# A nanobody against a peptidase M15B domain, substitution by substitution

The surface covered by this nanobody ran from a tyrosine and a pair of arginines, past a helix bearing polar side chains, to loops presenting proline, valine and tryptophan. It belonged to a peptidase M15B domain-containing protein from Pseudomonadota. All structures and effects on binding described here were predicted by computation, and none was measured at the bench.

Target sequence: MNVYSSNEDTPNAPDMLSWRVHTQKNDPLPLPELKARLLALGIDADRYARTTGLSIELEPTTLADAGYDRYQRPLLLTVDAARAWHAMRQAAVRDGIVLDAISGYRSYAYQFGIFENKLAQGKTLQEILTVNAAPGFSEHHSGEALDIGMPGEPPVEENFEGSSAFAWLQGHAGRFGFHLSYPRNNPHGIVYEPWHWRWRAR

Starting nanobody: QVQLVETGGGLVQPGGSLKLSCAASGSIFDFYIMGWYRQAPGKQRELVATMDYYGNSTSEDSVKGRFTISRDNAKNTVYLQMNSLKPEDTAVYYCNALNVDSPRDNYWGQGTQVTVSS

A model of the two together, with the target as the first chain:
Amino acid sequence: MNVYSSNEDTPNAPDMLSWRVHTQKNDPLPLPELKARLLALGIDADRYARTTGLSIELEPTTLADAGYDRYQRPLLLTVDAARAWHAMRQAAVRDGIVLDAISGYRSYAYQFGIFENKLAQGKTLQEILTVNAAPGFSEHHSGEALDIGMPGEPPVEENFEGSSAFAWLQGHAGRFGFHLSYPRNNPHGIVYEPWHWRWRAR
Amino acid sequence: QVQLVETGGGLVQPGGSLKLSCAASGSIFDFYIMGWYRQAPGKQRELVATMDYYGNSTSEDSVKGRFTISRDNAKNTVYLQMNSLKPEDTAVYYCNALNVDSPRDNYWGQGTQVTVSS
């Protein structure tokens, strides 16, 4: 339910919306190194950006600990995205909606690992790119994107659009700065992703 | 491609135990969340237990304390130990391997029937 952490400095119970940020240093991969690794995979970064309309997402130097995802992995987001997520989740709970965090920040190295694993299993690069943004181009690299689900339902599937969680997000996520990145017929060549929401400053 | 094969289902009396196995034919433990789901007749498939590639496990409230997910990396196999079985646990049990950070990177076994009745 509540993903924020508390300690002895946390305000008393009536101020349950207060949230203490635990931050971690992050050492982003330099852009030329990223592009070289992409080329080694067979991806020309400039051509990919032009074709898909996607942009390289810079990894943040600082990430906030936003608790744990559904699978007990550390959930990391930028400080501002983490605060917005906490506020949105609390508002959803007040409306009887439980939002699960499925995934947050992903490093470039992790995304390369996804590609290498899928290639090793015999998938083609072309197949992989229909459902995964190329390493460096995933919004998750920014620490501002979340994959969101509902408890008890399979994650990252299109049927999420039929859930009460998705209906709530459509009506309310915008006031917290979260927006659906890949609607049906998006211009990026990415499949429809009703689970994928990105925070932007207002 | 990853293929998952469940075994160990069967008929058991209330209060009994079963251990389900899910053998995988591909590399699954580095990037995949392993899960057990079940589907009773006329109902939707529901999550029972999960295990991440670090070995951390979670069981759903309806089976907490009774069902335990585990794995054997050498055998590339995931298990579901089912104790104190009840008639409402009757279902087809499915093994699942899912990379939650990669859409449509999701594999299901064929399922194994578990029937709990006198």
């Amino acid at each position: 339910m509540n993903v924020y952490s508390s300690n002895e400095d946390t305000p008393n119970a009536p101020d349950m919306l207060s949230w203490r940020v635990h931050t971690q240093k992050n050492d982003p991969l330099p852009l030329p190194e990223l592009k070289a690794r992409l080329l080694a995979l067979g991806i020309d970064a400039d051509r990919y950006a032009r074709t898909t309309g996607l942009s390289i997402e810079l990894e943040p130097t600082t990430l906030a600990d936003a608790g744990y995802d559904r699978y007990q992995r550390p959930l990391l987001l930028t400080v501002d995205a983490a605060r917005a997520w906490h506020a949105m989740r609390q508002a959803a709970v007040r409306d009887g909606i439980v939002l699960d965090a499925i995934s947050g920040y992903r490093s470039y190295a992790y995304q390369f690992g996804i590609f290498e694993n899928k290639l090793a299993q015999g998938k083609t690069l072309q197949e992989i790119l229909t459902v995964n943004a190329a390493p460096g181009f995933s919004e998750h690299h920014s620490g501002e994107a979340l994959d969101i689900g509902m408890p008890g339902e399979p994650p990252v599937e299109e049927n999420f659009e039929g859930s009460s969680a998705f209906a709530w997000l459509q009506g309310h996520a915008g006031r917290f700065g979260f927006h659906l990145s890949y609607p049906r017929n998006n211009p990026h060549g990415i499949v429809y992703e009703p689970w994928h929401w990105r925070w932007r400053a207002r | 491609q990853v293929q998952l094969v469940e075994t160990g289902g069967g008929l058991v009396q209330p209060g009994g135990s079963l251990k389900l196995s899910c053998a995988a034919s591909g590399s699954i433990f580095d990037f995949y969340i392993m899960g057990w789901y079940r589907q009773a007749p006329g109902k939707q498939r529901e999550l029972v237990a999960t295990m991440d590639y670090y070995g951390n496990s979670t069981s759903e409230d309806s089976v907490k304390g009774r069902f335990t997910i585990s794995r054997d990396n050498a055998k590339n196999t995931v298990y579901l130990q089912m104790n104190s079985l009840k008639p409402e646990d009757t279902a087809v049990y499915y093994c699942n391997a899912l990379n939650v950070d990669s859409p449509r990177d999701n594999y299901w076994g064929q399922g194994t029937q578990v029937t709990v009745s006198s």

In the starting model, the binder's CDR3 loop supplied much of the interface. Its D101 formed salt bridges with target R73 and R106, while its P103 rested on target V131 and W195. CDR1 met the target helix through F31 and Y32. Each mutant was made from the best design so far, called the parent, and compared with it.

## 1. L98->R and D101->L

Together, L98->R and D101->L were predicted to diminish binding greatly. Binder L98 had rested on target P155, and D101 had supplemented its salt bridges with hydrogen bonds to target S103 and Y110. Leucine could supply none of these side-chain bonds, and arginine brought charge to a nonpolar contact. The mutant could not be placed reliably, and either substitution may have been responsible.

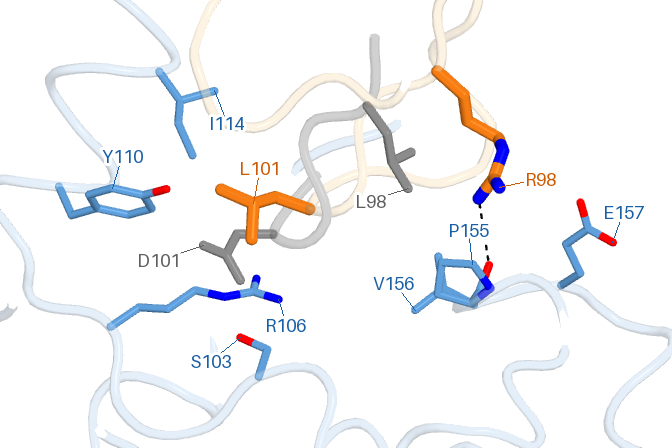
Binder D101->L and L98->R, with old side chains in gray, new ones in orange, and target residues including R106, Y110 and P155 in blue. These views use one predicted model apiece and draw its polar contacts as dashes; only those that persist from model to model count as bonds in the text.

## 2. F31->H and D101->N

The mutant with F31->H and D101->N was predicted to bind far worse, and its position was uncertain. Binder F31 had lain against target Y110, G113 and N117. Histidine made that ring more polar, while asparagine kept aspartate's shape without its charge. Lost salt bridges were a plausible cause, though not an isolated one.

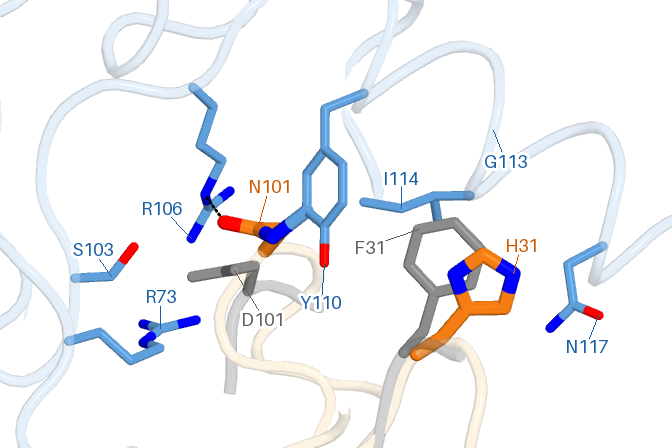
D101->N and F31->H, shown with target R73, R106, Y110 and N117.

## 3. D105->N and N106->D

Combining D105->N with N106->D was expected to reduce affinity sharply. Binder D105 had touched target K118, and N106 had hydrogen-bonded to target E157. No convincing complex emerged, perhaps because the swap moved a negative charge away from a lysine and toward a glutamate.

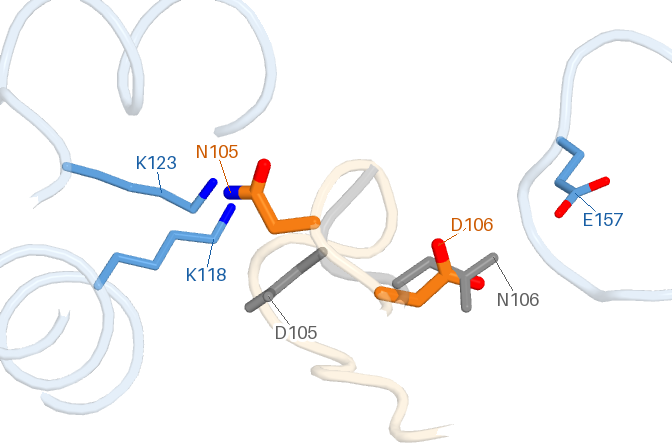
D105->N and N106->D laid onto the parent's pose, with target K118, K123 and E157.

## 4. T58->V

T58->V was predicted to boost binding, and this mutant became the parent. The CDR2 threonine had only grazed target Q72, and valine made no consistent contact. Nearby, however, binder D52 now met Q72, while binder Y53 gained a backbone hydrogen bond with target Y71 and leaned on R73. The benefit may have come indirectly, through the seating of CDR2.

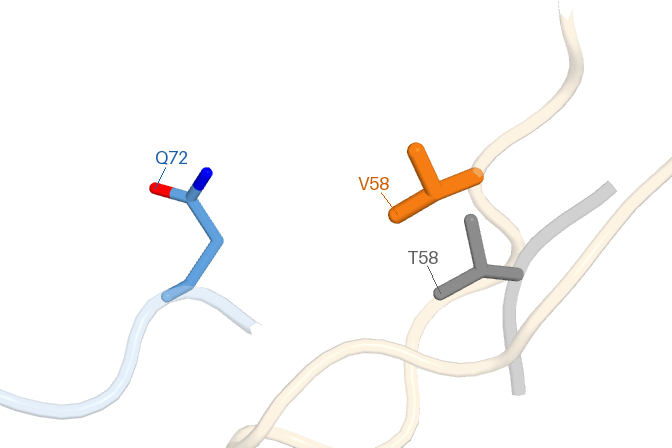
T58->V, shown with target Q72.

## 5. F31->S and S102->Y

With F31->S and S102->Y, the design was far inferior by the score and lacked a reliable pose. In the parent, binder F31 touched target N117 and S102 hydrogen-bonded to target K118. Removing one ring may have cost packing, or adding the other may have crowded CDR3.

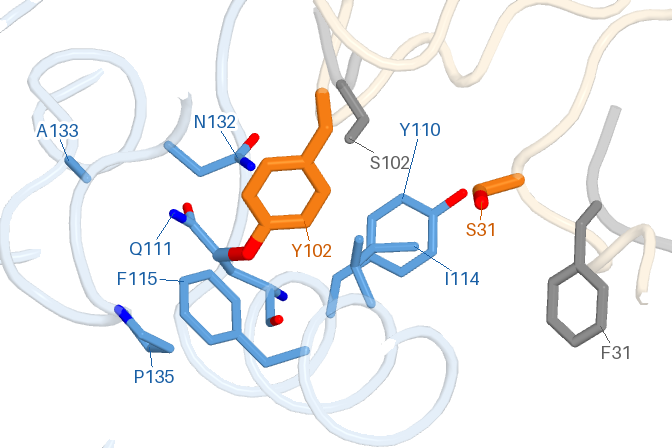
S102->Y and F31->S, shown with target Y110, I114 and N132.

## 6. D105->Q

D105->Q alone was predicted to diminish binding severely. The aspartate had sat against target K118, whereas the mutant with the longer, neutral glutamine found no dependable placement. Together with mutant 3, this suggested that a negative charge near that lysine mattered.

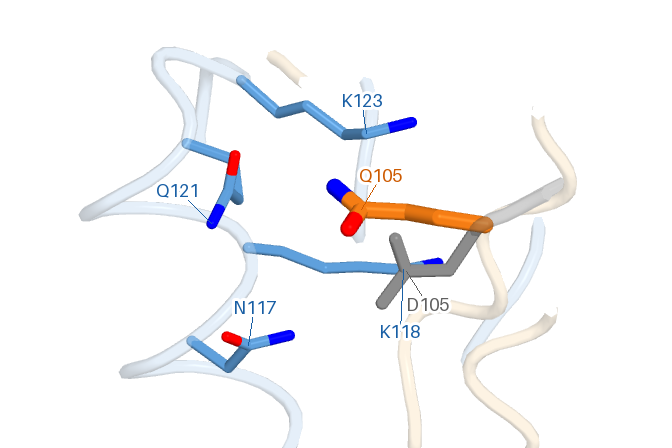
D105->Q laid onto the parent's pose, with target N117, K118, Q121 and K123.

## 7. F31->L and G55->S

F31->L with G55->S was expected to reduce affinity. Leucine kept the contact with target N117 and added Y110, while position 55 had no stable partner in either form. The binder shifted, however, losing its D52 contact with target Q72 and its Y53 backbone bond to target Y71. Which substitution moved it was unclear.

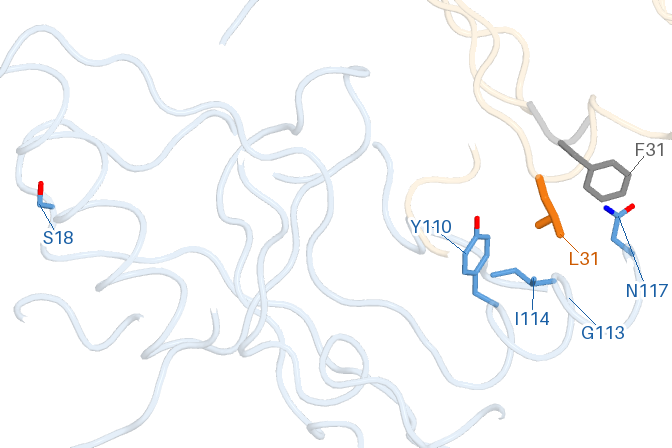
F31->L, shown with target Y110, G113, I114 and N117.

## 8. I33->Y

The I33->Y mutant was predicted to bind worse. Both side chains lay against target Y71, so the contacts did not explain the loss. A compact aliphatic group may simply have fitted that ring better.

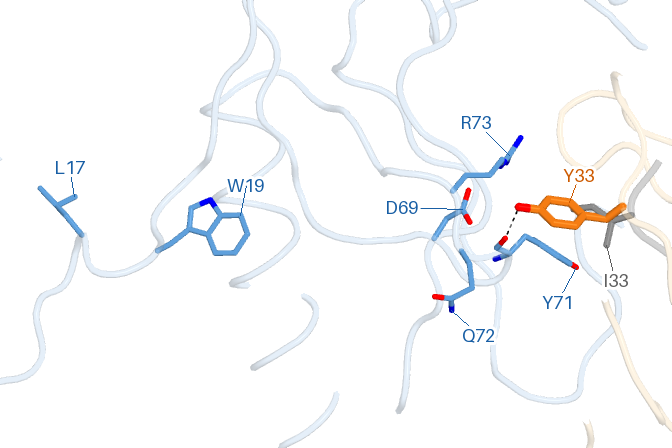
I33->Y, shown with target Y71, Q72 and R73.

## 9. I33->V and D101->W

The pair I33->V and D101->W was expected to enhance affinity, and both were carried forward. Valine stayed on target Y71. Tryptophan gave up the salt bridges but kept the backbone hydrogen bond to target R106 and spread across S103, G104, Y105, R106 and Y110. It also removed a negative charge near target D147.

Broad packing and less repulsion may have outweighed the lost bonds, although neither substitution was tested alone. The pose shifted too: binder F29 reached target N117, K118 and Q121, while binder F31 and Y32 let go of N117.

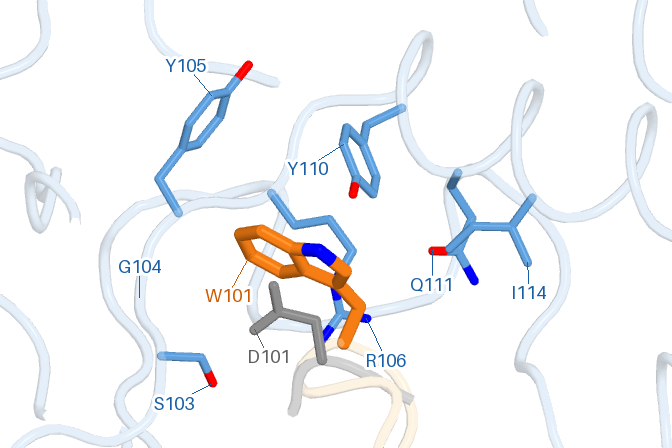
D101->W, shown with target S103, G104, Y105, R106 and Y110.

## 10. W101->V

W101->V was inferior by the score. Valine still touched target R106 and Y110, but lost S103, G104, Y105 and the backbone hydrogen bond. This single substitution suggested that hydrophobicity alone could not replace the reach of the flat indole ring.

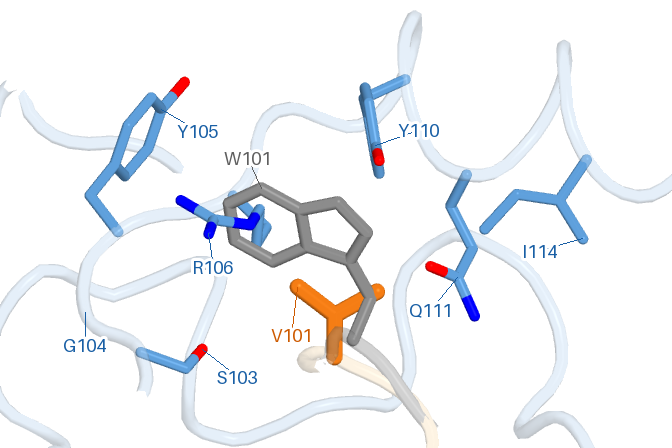
W101->V, shown with target S103, G104, Y105, R106 and Y110.

## 11. D30->Q and W101->E

Introducing D30->Q and W101->E gave a mutant predicted to bind much worse. Glutamate restored a salt bridge to target R73 and touched R106, Y110 and I114, but left S103 through Y105 uncovered. Binder position 30 lost its faint contact with target N117. The salt bridge apparently did not make up for the combined losses.

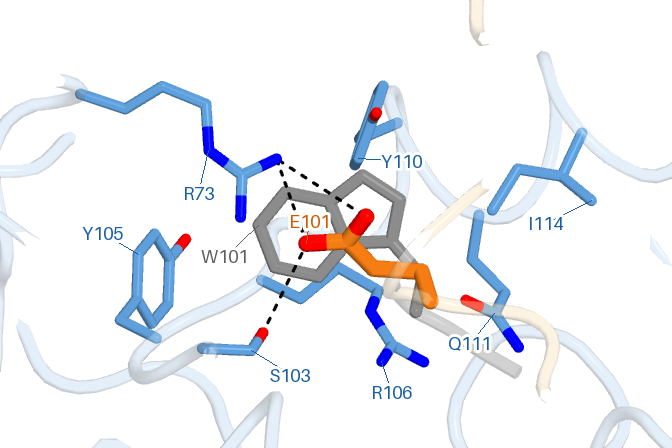
W101->E, shown with target R73, R106, Y110 and I114.

## 12. P103->F

P103->F was expected to reduce affinity greatly, and no trustworthy pose remained. The proline had nestled against target V156 and W195. Phenylalanine may have been too large there, and it also removed proline's restraint on the CDR3 backbone.

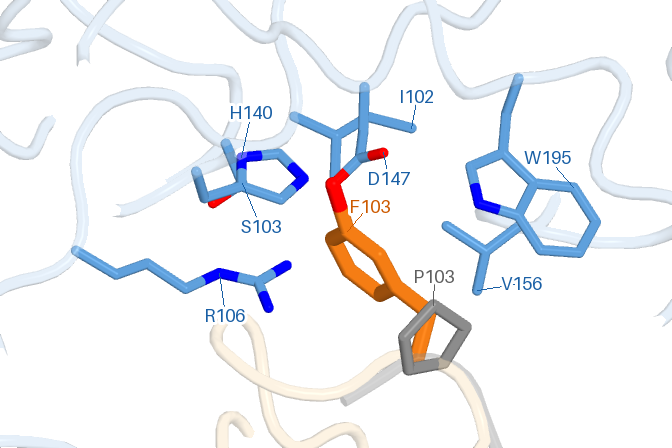
P103->F, shown with target H140, D147, V156 and W195.

## 13. Y54->D and W101->D

Y54->D together with W101->D was predicted to diminish binding. Binder position 54 had no lasting contact before or after. D101 recovered its salt bridges to target R73 and R106, but again lay near target D147, and the shifted binder lost its F29 contacts with the helix. This fitted a preference for tryptophan without isolating it.

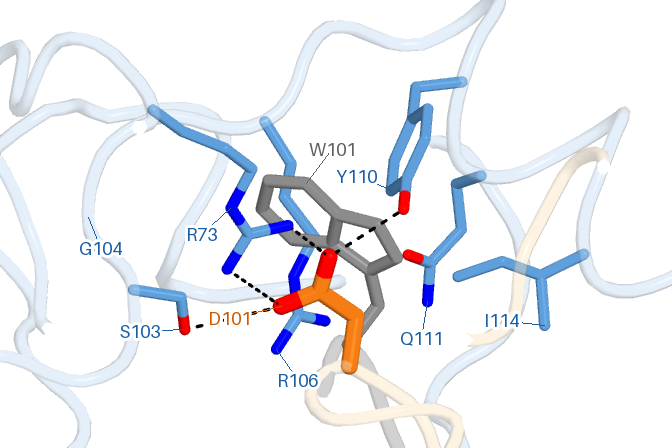
W101->D, shown with target R73, S103, R106 and Y110.

## 14. L98->W

L98->W left the design far inferior by the score. Leucine had fitted against target P155 and V156, whereas the mutant could not be positioned with confidence. As with arginine in mutant 1, the larger side chain may have lacked room.

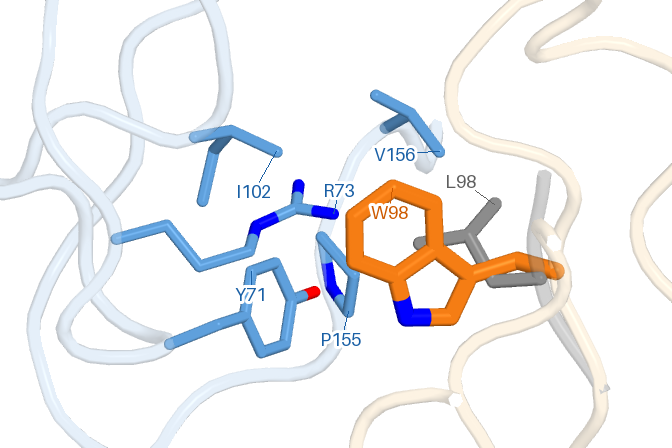
L98->W laid onto the parent's pose, with target Y71, P155 and V156.

## 15. V33->I and Y54->D

The combination of V33->I and Y54->D was predicted to boost binding and became the parent. Isoleucine kept the contact with target Y71, and position 54 still had no steady partner. CDR1 changed its hold on the helix: binder F29 withdrew, D30 hydrogen-bonded to target N117, and F31 returned to that residue. Fuller packing on Y71 or an indirect effect of D54 could have contributed.

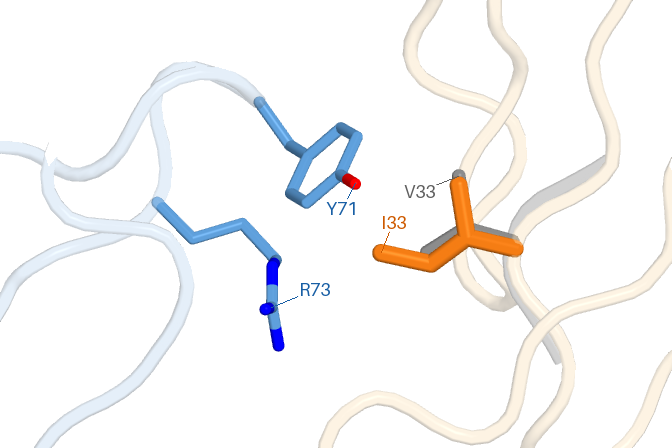
V33->I, shown with target Y71 and R73.

## 16. Y53->F and P103->G

With Y53->F and P103->G, the nanobody was predicted to bind worse. Phenylalanine still lay against target R73 and Y110 but lacked the hydroxyl for hydrogen bonding to them. Glycine only brushed target V156 and W195, and binder D30 lost its hold on target N117. Either substitution could have accounted for the decline.

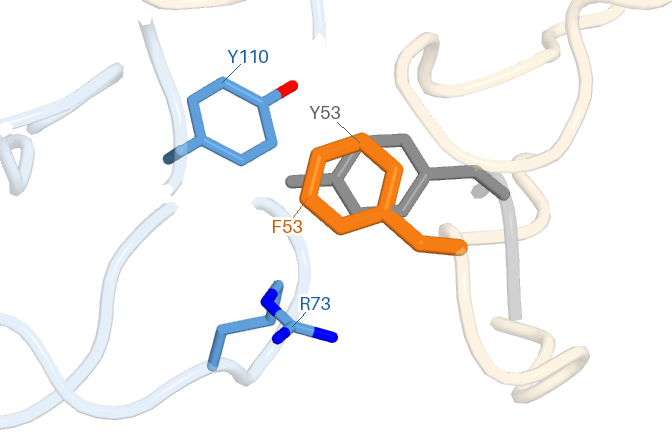
Y53->F, shown with target R73 and Y110.

## What this target wanted from a binder

The best design was mutant 15, which differed from the start by Y54->D, T58->V and D101->W. It was predicted to bind far better than the starting nanobody, with a confidently modelled interface.

Final nanobody: QVQLVETGGGLVQPGGSLKLSCAASGSIFDFYIMGWYRQAPGKQRELVATMDYDGNSVSEDSVKGRFTISRDNAKNTVYLQMNSLKPEDTAVYYCNALNVWSPRDNYWGQGTQVTVSS

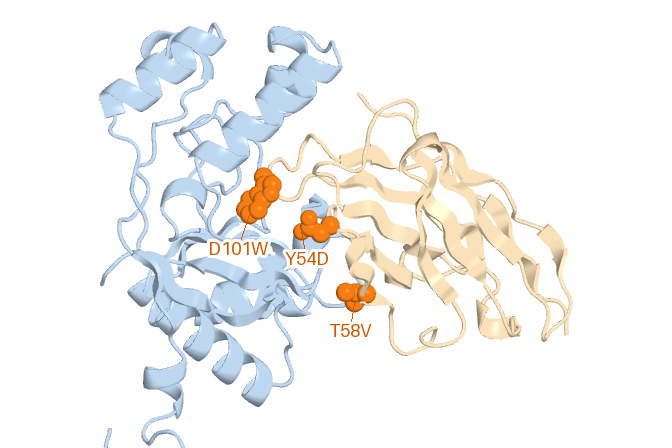
The final complex, with the target pale blue, the binder pale orange, and side chains differing from the start as orange spheres.

The predictions favored an interface carried by CDR3, with a broad aromatic side chain at binder position 101 covering target S103, Y105, R106 and Y110. Around it, they favored leucine at 98 against target P155 and V156, proline at 103 against V156 and W195, and aspartate at 105 paired with K118.

In the other binder loops, the best model placed phenylalanine 31 on the helix, isoleucine 33 on target Y71, and tyrosine 53 in hydrogen bonds with target R73 and Y110. Valine 58 had by then settled against target Y71 and Q72. The preferences at 31, 53 and 54 were less certain, because those positions never changed alone.

The predictions argued against extra bulk at binder positions 98 and 103, tyrosine at 33, a neutral amide at 105, and shrinking the tryptophan at 101, even to an acid able to pair with the target's arginines.